Shaping a minibinder against a DUF1844 domain-containing protein

The target is a DUF1844 domain-containing protein from Actinomycetota, or possibly one domain of it. Its site is mostly helical, with a spread of nonpolar side chains among polar and charged ones.

Target sequence: MAEGAVPTEQELLESLDRIGVADVLVQALATTASIGFRRVSADTRDLPQVRLAIEALRALEPVLRESGADEAVVRDLEQARMNLQLAYAKAVTEHEQQPSDDGV

Starting binder, 63 residues long: SIENLSPEEAFEFVKGWMESQVEITEAILEEQISSKEPNEPAIEFARKMLKYLERRLEEFLSA

Predicted structure:
């Protein structure tokens, strides 16, 4: 009954106690990387946003490793950062073929 | 502010936040799949993260 209806106050507090900072950071970084992939795409390009995503991932990956976060998920985030870096480099090269005039 | 939330309100806030991460990731995945130039690494990453995010949400909701 309690599990299917409403947990007790003690059960709610125990659930909240199991949410750690590393878990919150992983979830935020997954979204960050996804936004980075969106912003490197030609149709929705915003290269400063891609660079910000790369910087955030690079800065926080060591923190996650030291925290005991799921190693497979941290590897997936690292791979995403590397893929973002490659895509960013390609996008910068494409920009050099048609330099911005800063007004457009 | 979350400082004054009851345990029930805090639980619902965390649940809603986790659900939002799933929804955002699903929306971006859908956009990538429908793109004229799909980014396969982005699609693969989003699929992996959806599995992770959904598992974490299920674990949070489980006794």
């Amino acid at each position: 009954m309690a599990e299917g209806a409403v947990p007790t106050e003690q059960e709610l507090l125990e659930s909240l106690d199991r949410i750690g900072v590393a878990d919150v950071l992983v979830q935020a970084l997954a979204t960050t990387a996804s936004i980075g992939f969106r912003r490197v795409s030609a149709d929705t390009r915003d290269l400063p946003q891609v660079r910000l995503a790369i910087e955030a991932l690079r800065a926080l990956e060591p923190v996650l490793r030291e925290s005991g976060a799921d190693e497979a998920v941290v590897r997936d985030l690292e791979q995403a950062r590397m893929n973002l870096q490659l895509a960013y480099a390609k996008a910068v090269t494409e920009h050099e073929q048609q330099p911005s005039d800063d007004g457009v | 502010s979350i400082e004054n939330l009851s345990p029930e309100e805090a639980f619902e806030f965390v649940k809603g936040w986790m659900e939002s991460q799933v929804e955002i990731t699903e929306a971006i995945l859908e956009e990538q799949i429908s793109s004229k130039e799909p980014n396969e690494p982005a699609i693969e990453f989003a699929r992996k993260m959806l599995k992770y995010l959904e598992r974490r949400l299920e674990e949070f909701l489980s006794a």

The binder meets the site with two helices. The first runs from target Leu12 and Leu16 to Arg38, and the second returns past target Phe37, Asp76 and Asp23. All structures and binding outcomes here are computed, not measured. Each trial mutates the working design, the best so far, and its mutations carry forward only if it scores above that design.

Trial 1 makes V14A and K48P, and predicted binding is about unchanged. Binder Ala14 loses the packing on target Leu16, and binder Pro48 loses the salt bridge to target Asp76. Neither contact appears essential here, and even proline, usually unwelcome in a helix, is tolerated.

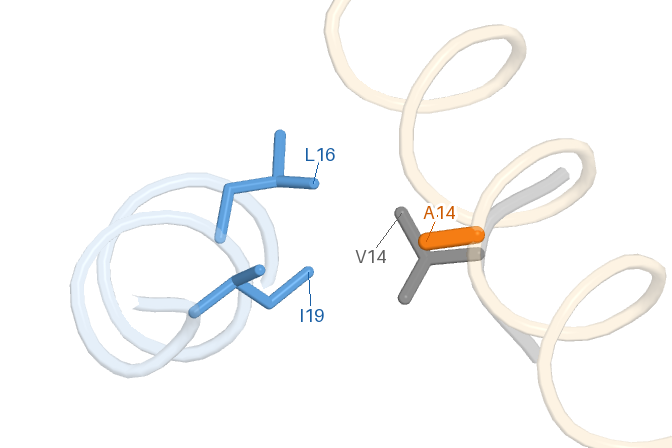
V14A is shown near target Leu16 and Ile19, with the old side chain gray, the new one orange and target residues blue. Here and below, any dashes link polar atoms that lie close in one sampled model; the text follows the consensus of the predictions, so the two can differ.

Trial 2 combines F11H, M49F, L53I and F60L and scores about level with the working design. Binder His11 hydrogen-bonds to target Ser15, Phe49 trades target Asp76 for Gln27, and Ile53 stays against target Gln27. Binder positions 10 and 60 both lose target Leu16, so gains and losses may cancel.

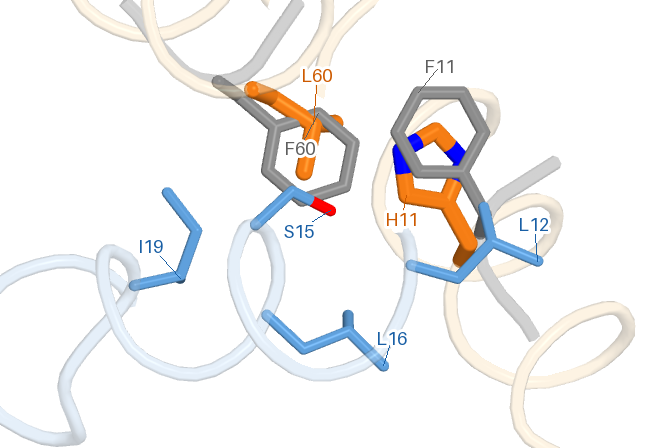
F60L and F11H are shown with target Leu12, Ser15, Leu16 and Ile19.

In trial 3, A10V, F11H, M49I and F60Q are predicted to diminish binding greatly. Binder Val10 still meets target Leu16 and His11 behaves as before, but Ile49 retains only target Ala30. Binder Gln60 exchanges packing on target Ser15 and Leu16 for hydrogen bonds to Asp23 and the Arg18 backbone, which may be poor compensation for lost nonpolar cover.

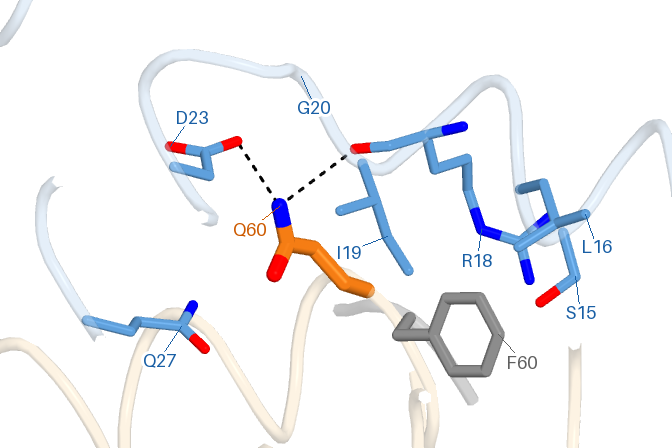
F60Q is shown among target residues including Ser15, Leu16, Arg18, Ile19 and Asp23.

With V14I and F45L, trial 4 scores far below the working design. Binder Ile14 shifts from target Leu16 to Ile19. Binder Phe45 spans target Ala30, Ala33, Phe37, Asp76, Leu77 and Ala80, whereas leucine reaches only Ala33, Phe37 and Ala80. The smaller side chain probably underfills this broad patch, though its effect is not isolated.

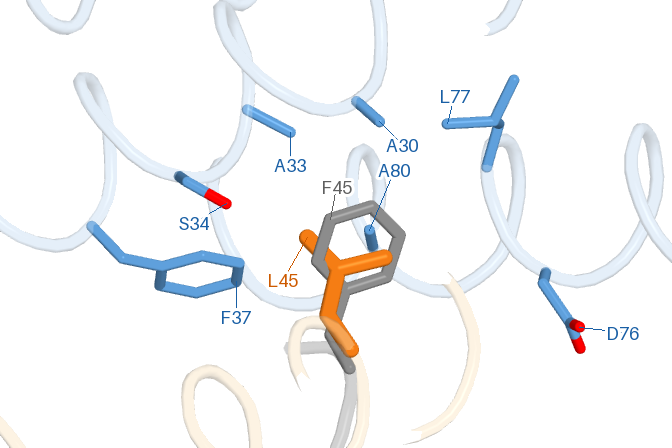
F45L is shown against the target patch around Ala33, Phe37, Leu77 and Ala80.

Trial 5 introduces E31Q, M49L, R55L and F60L, and predicted binding is much weaker. Binder Gln31 reduces a salt bridge with target Arg38 to a hydrogen bond, and Leu55 gives up the bridge to target Asp70. Binder Leu49 and Leu60 lose target Asp76 and Leu16, respectively. Lost charge pairing and thinner packing may both contribute.

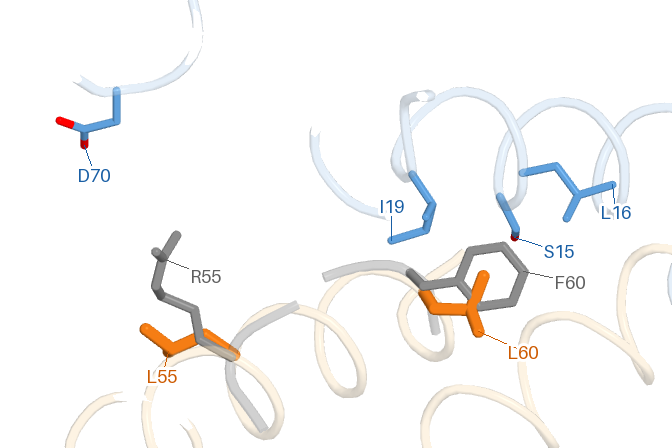
F60L and R55L are shown with target Ser15, Leu16, Ile19 and Asp70.

Trial 6, carrying M18F, E31Q, F60V and A63T, scores far below the working design. All the new side chains merely graze the target. The binder forfeits Met18's packing on target Gln27, the salt bridge to target Arg38 and Phe60's cover of target Leu16 and Ile19, so no single cause stands out.

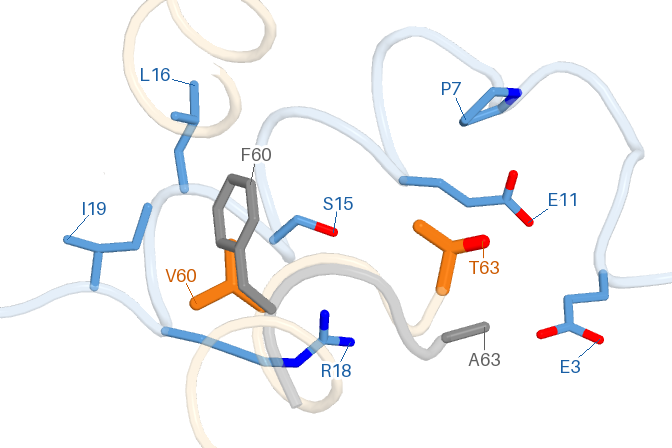
F60V and A63T are shown with target residues including Glu3, Ser15, Leu16, Arg18 and Ile19.

In trial 7, Q21N and R56K are predicted to boost binding. Binder Asn21 keeps the hydrogen bond to target Thr31, while Lys56 keeps the salt bridge to target Asp23 and also packs against it. Binder Val14 gains target Ile19, although Tyr52 loses its hydrogen bond to target Asp23. The shorter side chains may fit the same partners more neatly. Both mutations enter the working design.

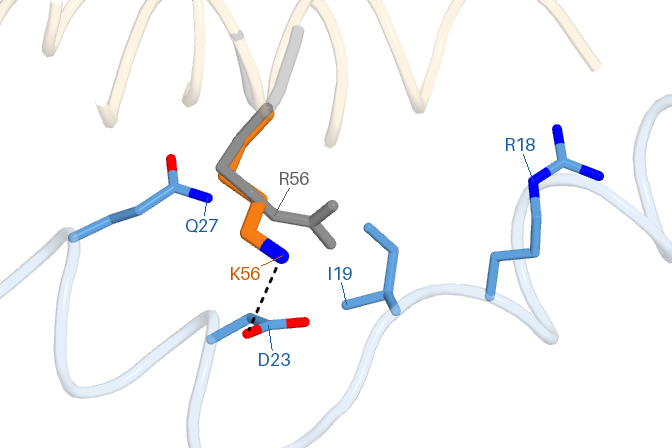
R56K is shown with target Arg18, Ile19, Asp23 and Gln27.

Trial 8 makes E8R and T25V and scores above the working design, which it replaces. Both positions only brush the target before and after, with binder Val25 lying near target Ala30, Thr31 and Ser34. Binder Tyr52 regains its bond to target Asp23, while Trp17 loses target Ala28. These contacts do not clearly explain the gain.

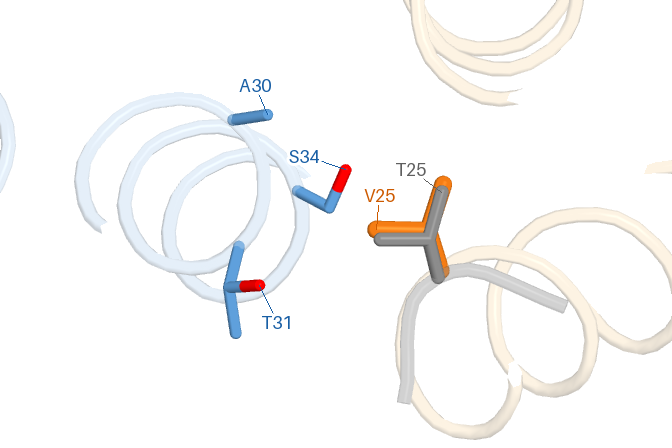
T25V is shown with target Ala30, Thr31 and Ser34.

Trial 9 brings A10L, A46M, F60L and A63V, and predicted binding is stronger. Where the alanines made little or no contact, binder Leu10 reaches target Leu16, Met46 reaches target Ser34, and Val63 rests on target Pro7, Glu11 and Leu12. Binder Leu60 stays on target Ile19 and hydrogen-bonds through its backbone to target Ser15. Added nonpolar packing is a plausible cause, and the whole set carries forward.

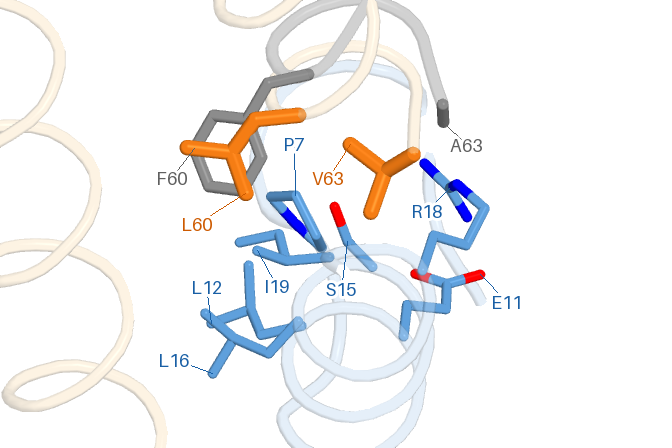
F60L and A63V are shown with target residues including Pro7, Glu11, Leu12, Ser15 and Ile19.

In trial 10, F11H and L53G are predicted to diminish binding. Binder His11 keeps its packing and bonds to target Ser15, but Gly53 and Met18 no longer pack on target Gln27. Since trial 2 tolerates His11, suspicion falls on glycine, which removes a side chain and tends to loosen helices.

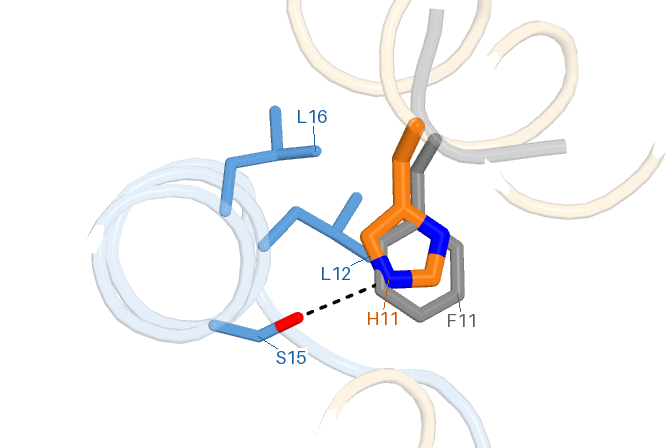
F11H is shown with target Leu12, Ser15 and Leu16.

Trial 11 pairs M18I with F45L and scores below the working design. Binder Ile18 scarcely reaches target Gln27, and Leu45 loses target Ala33 and Leu77. As in trial 4, this suggests that the patch prefers an aromatic ring, though another mutation again clouds the comparison.

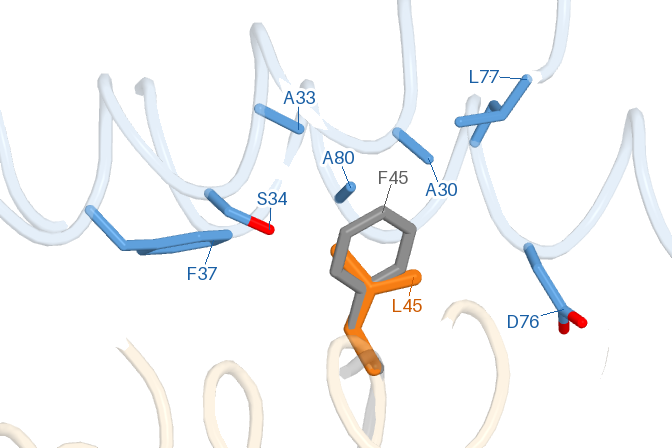
F45L is shown with target residues including Ala33, Phe37, Asp76, Leu77 and Ala80.

Trial 12 makes L10I, K48R, K56R and E59N, leaving predicted binding much the same. Binder Ile10 preserves packing on target Leu16, and the arginines preserve the salt bridges to target Asp76 and Asp23. New hydrogen bonds from binder Arg56, Asn59 and Ser62 to target Arg18 bring no evident benefit, perhaps because water competes for them.

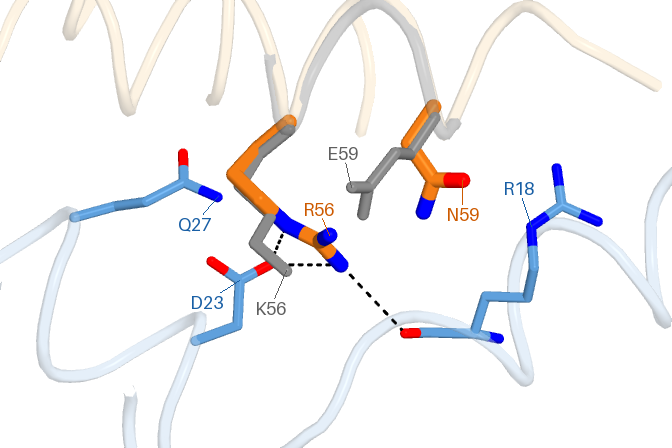
K56R and E59N are shown with target Arg18, Asp23 and Gln27.

With P41G and K48R, trial 13 scores about even with the working design. Binder position 41 remains at the fringe, and Arg48 pairs with target Asp76 as lysine does. Binder Asn39 gains a hydrogen bond to target Asn83 while Leu60 loses target Ile19, possibly an even exchange.

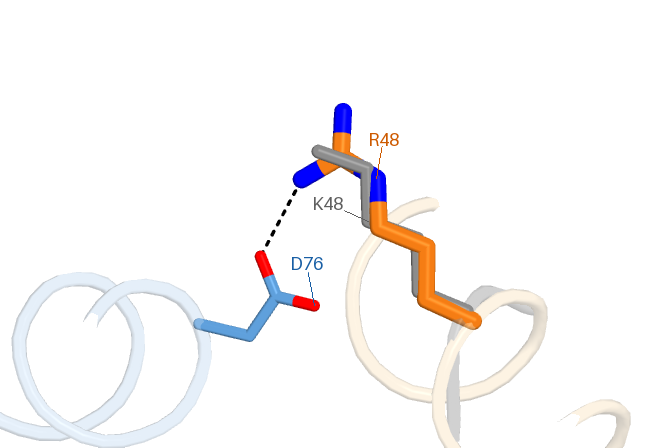
K48R is shown with target Asp76.

Trial 14 introduces N21Q and M49R, and predicted binding is weaker. Binder Gln21 still bonds to target Thr31, and Arg49 turns packing on target Asp76 into a salt bridge. The contacts alone do not explain the decline. Placing a charged side chain against target Ala30 may be costly, as may undoing part of trial 7.

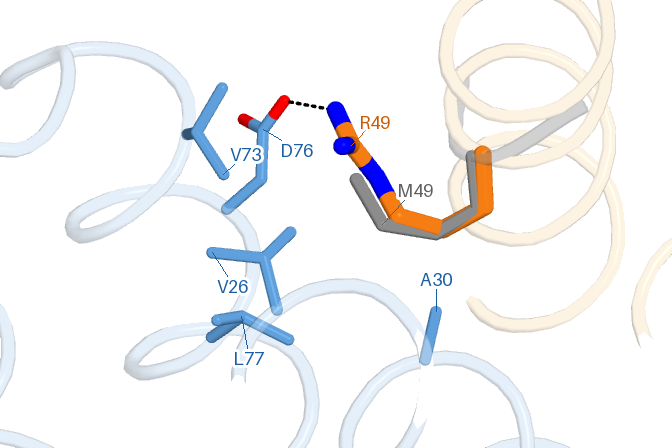
M49R is shown with target Val26, Ala30, Val73, Asp76 and Leu77.

In trial 15, P7Y, I28Q, M46Q and E59W are predicted to diminish binding sharply. Binder Tyr7 retains target Glu9 and Leu13, and Trp59 adds packing on target Arg18. Binder Gln28 loses target Ile35, while Gln46 adds a hydrogen bond to target Ser34. Putting polar amides in these packed positions may cost more than the new contacts return.

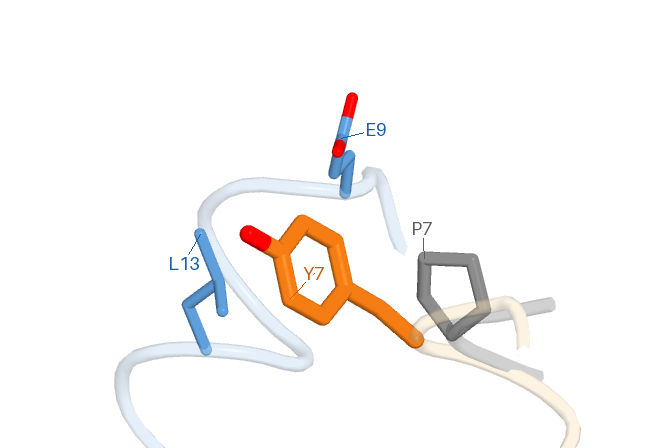
P7Y is shown with target Glu9 and Leu13.

Trial 16 makes F11W and S62W, and predicted binding holds roughly steady. Binder Trp11 keeps target Leu12 and Leu16 and bonds to Ser15, while Leu60 loses target Ile19. Binder position 62 still holds target Arg18 through its own backbone, so the larger ring seems to add little.

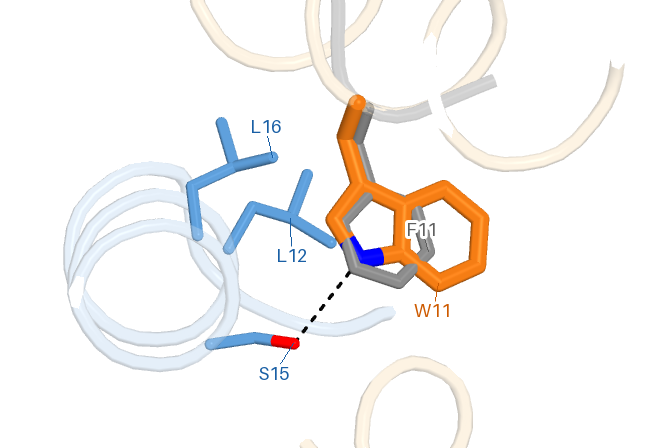
F11W is shown with target Leu12, Ser15 and Leu16.

The best design overall comes from trial 9 and carries E8R, A10L, Q21N, T25V, A46M, R56K, F60L and A63V. It scores far above the start, and its interface is predicted with confidence.

Final sequence: SIENLSPRELFEFVKGWMESNVEIVEAILEEQISSKEPNEPAIEFMRKMLKYLERKLEELLSV

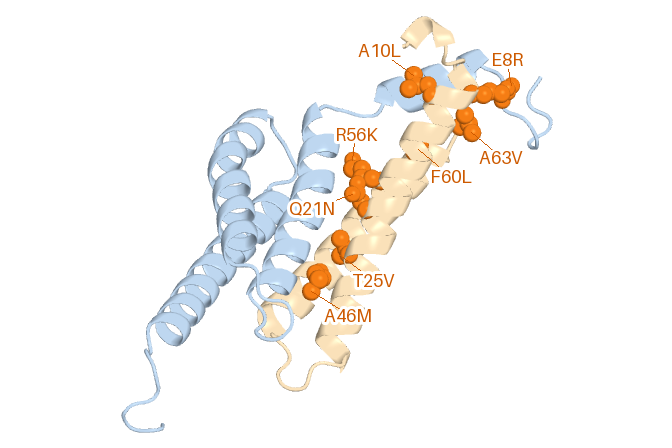
The final complex is shown with the target pale blue, the binder pale orange and side chains that differ from the start as orange spheres.

Because every trial changes several residues, preferences at single positions remain inferences. The predictions favor broad nonpolar cover: binder Leu10, an aromatic residue at 11, Leu60 and Val63 around target Leu12, Leu16 and Ile19, and binder Phe45 on the patch around target Phe37 and Leu77. Between these regions, they favor binder Met18 and Leu53 on target Gln27, Ile28 and Met46 by target Ser34, and methionine or perhaps phenylalanine at 49 over target Ala30.

Among polar contacts, the predictions favor binder Asn21 at target Thr31, Glu31 opposite target Arg38, and a positive residue at 56 opposite target Asp23, while the salt bridge from binder position 48 appears dispensable. They disfavor designs that shrink binder positions 45 or 53, put glutamine or valine at 60, neutralize Glu31, or place polar side chains at 28, 46 or 49. Extra hydrogen bonds bring no dependable gain in predicted binding, especially when they come at the expense of packing.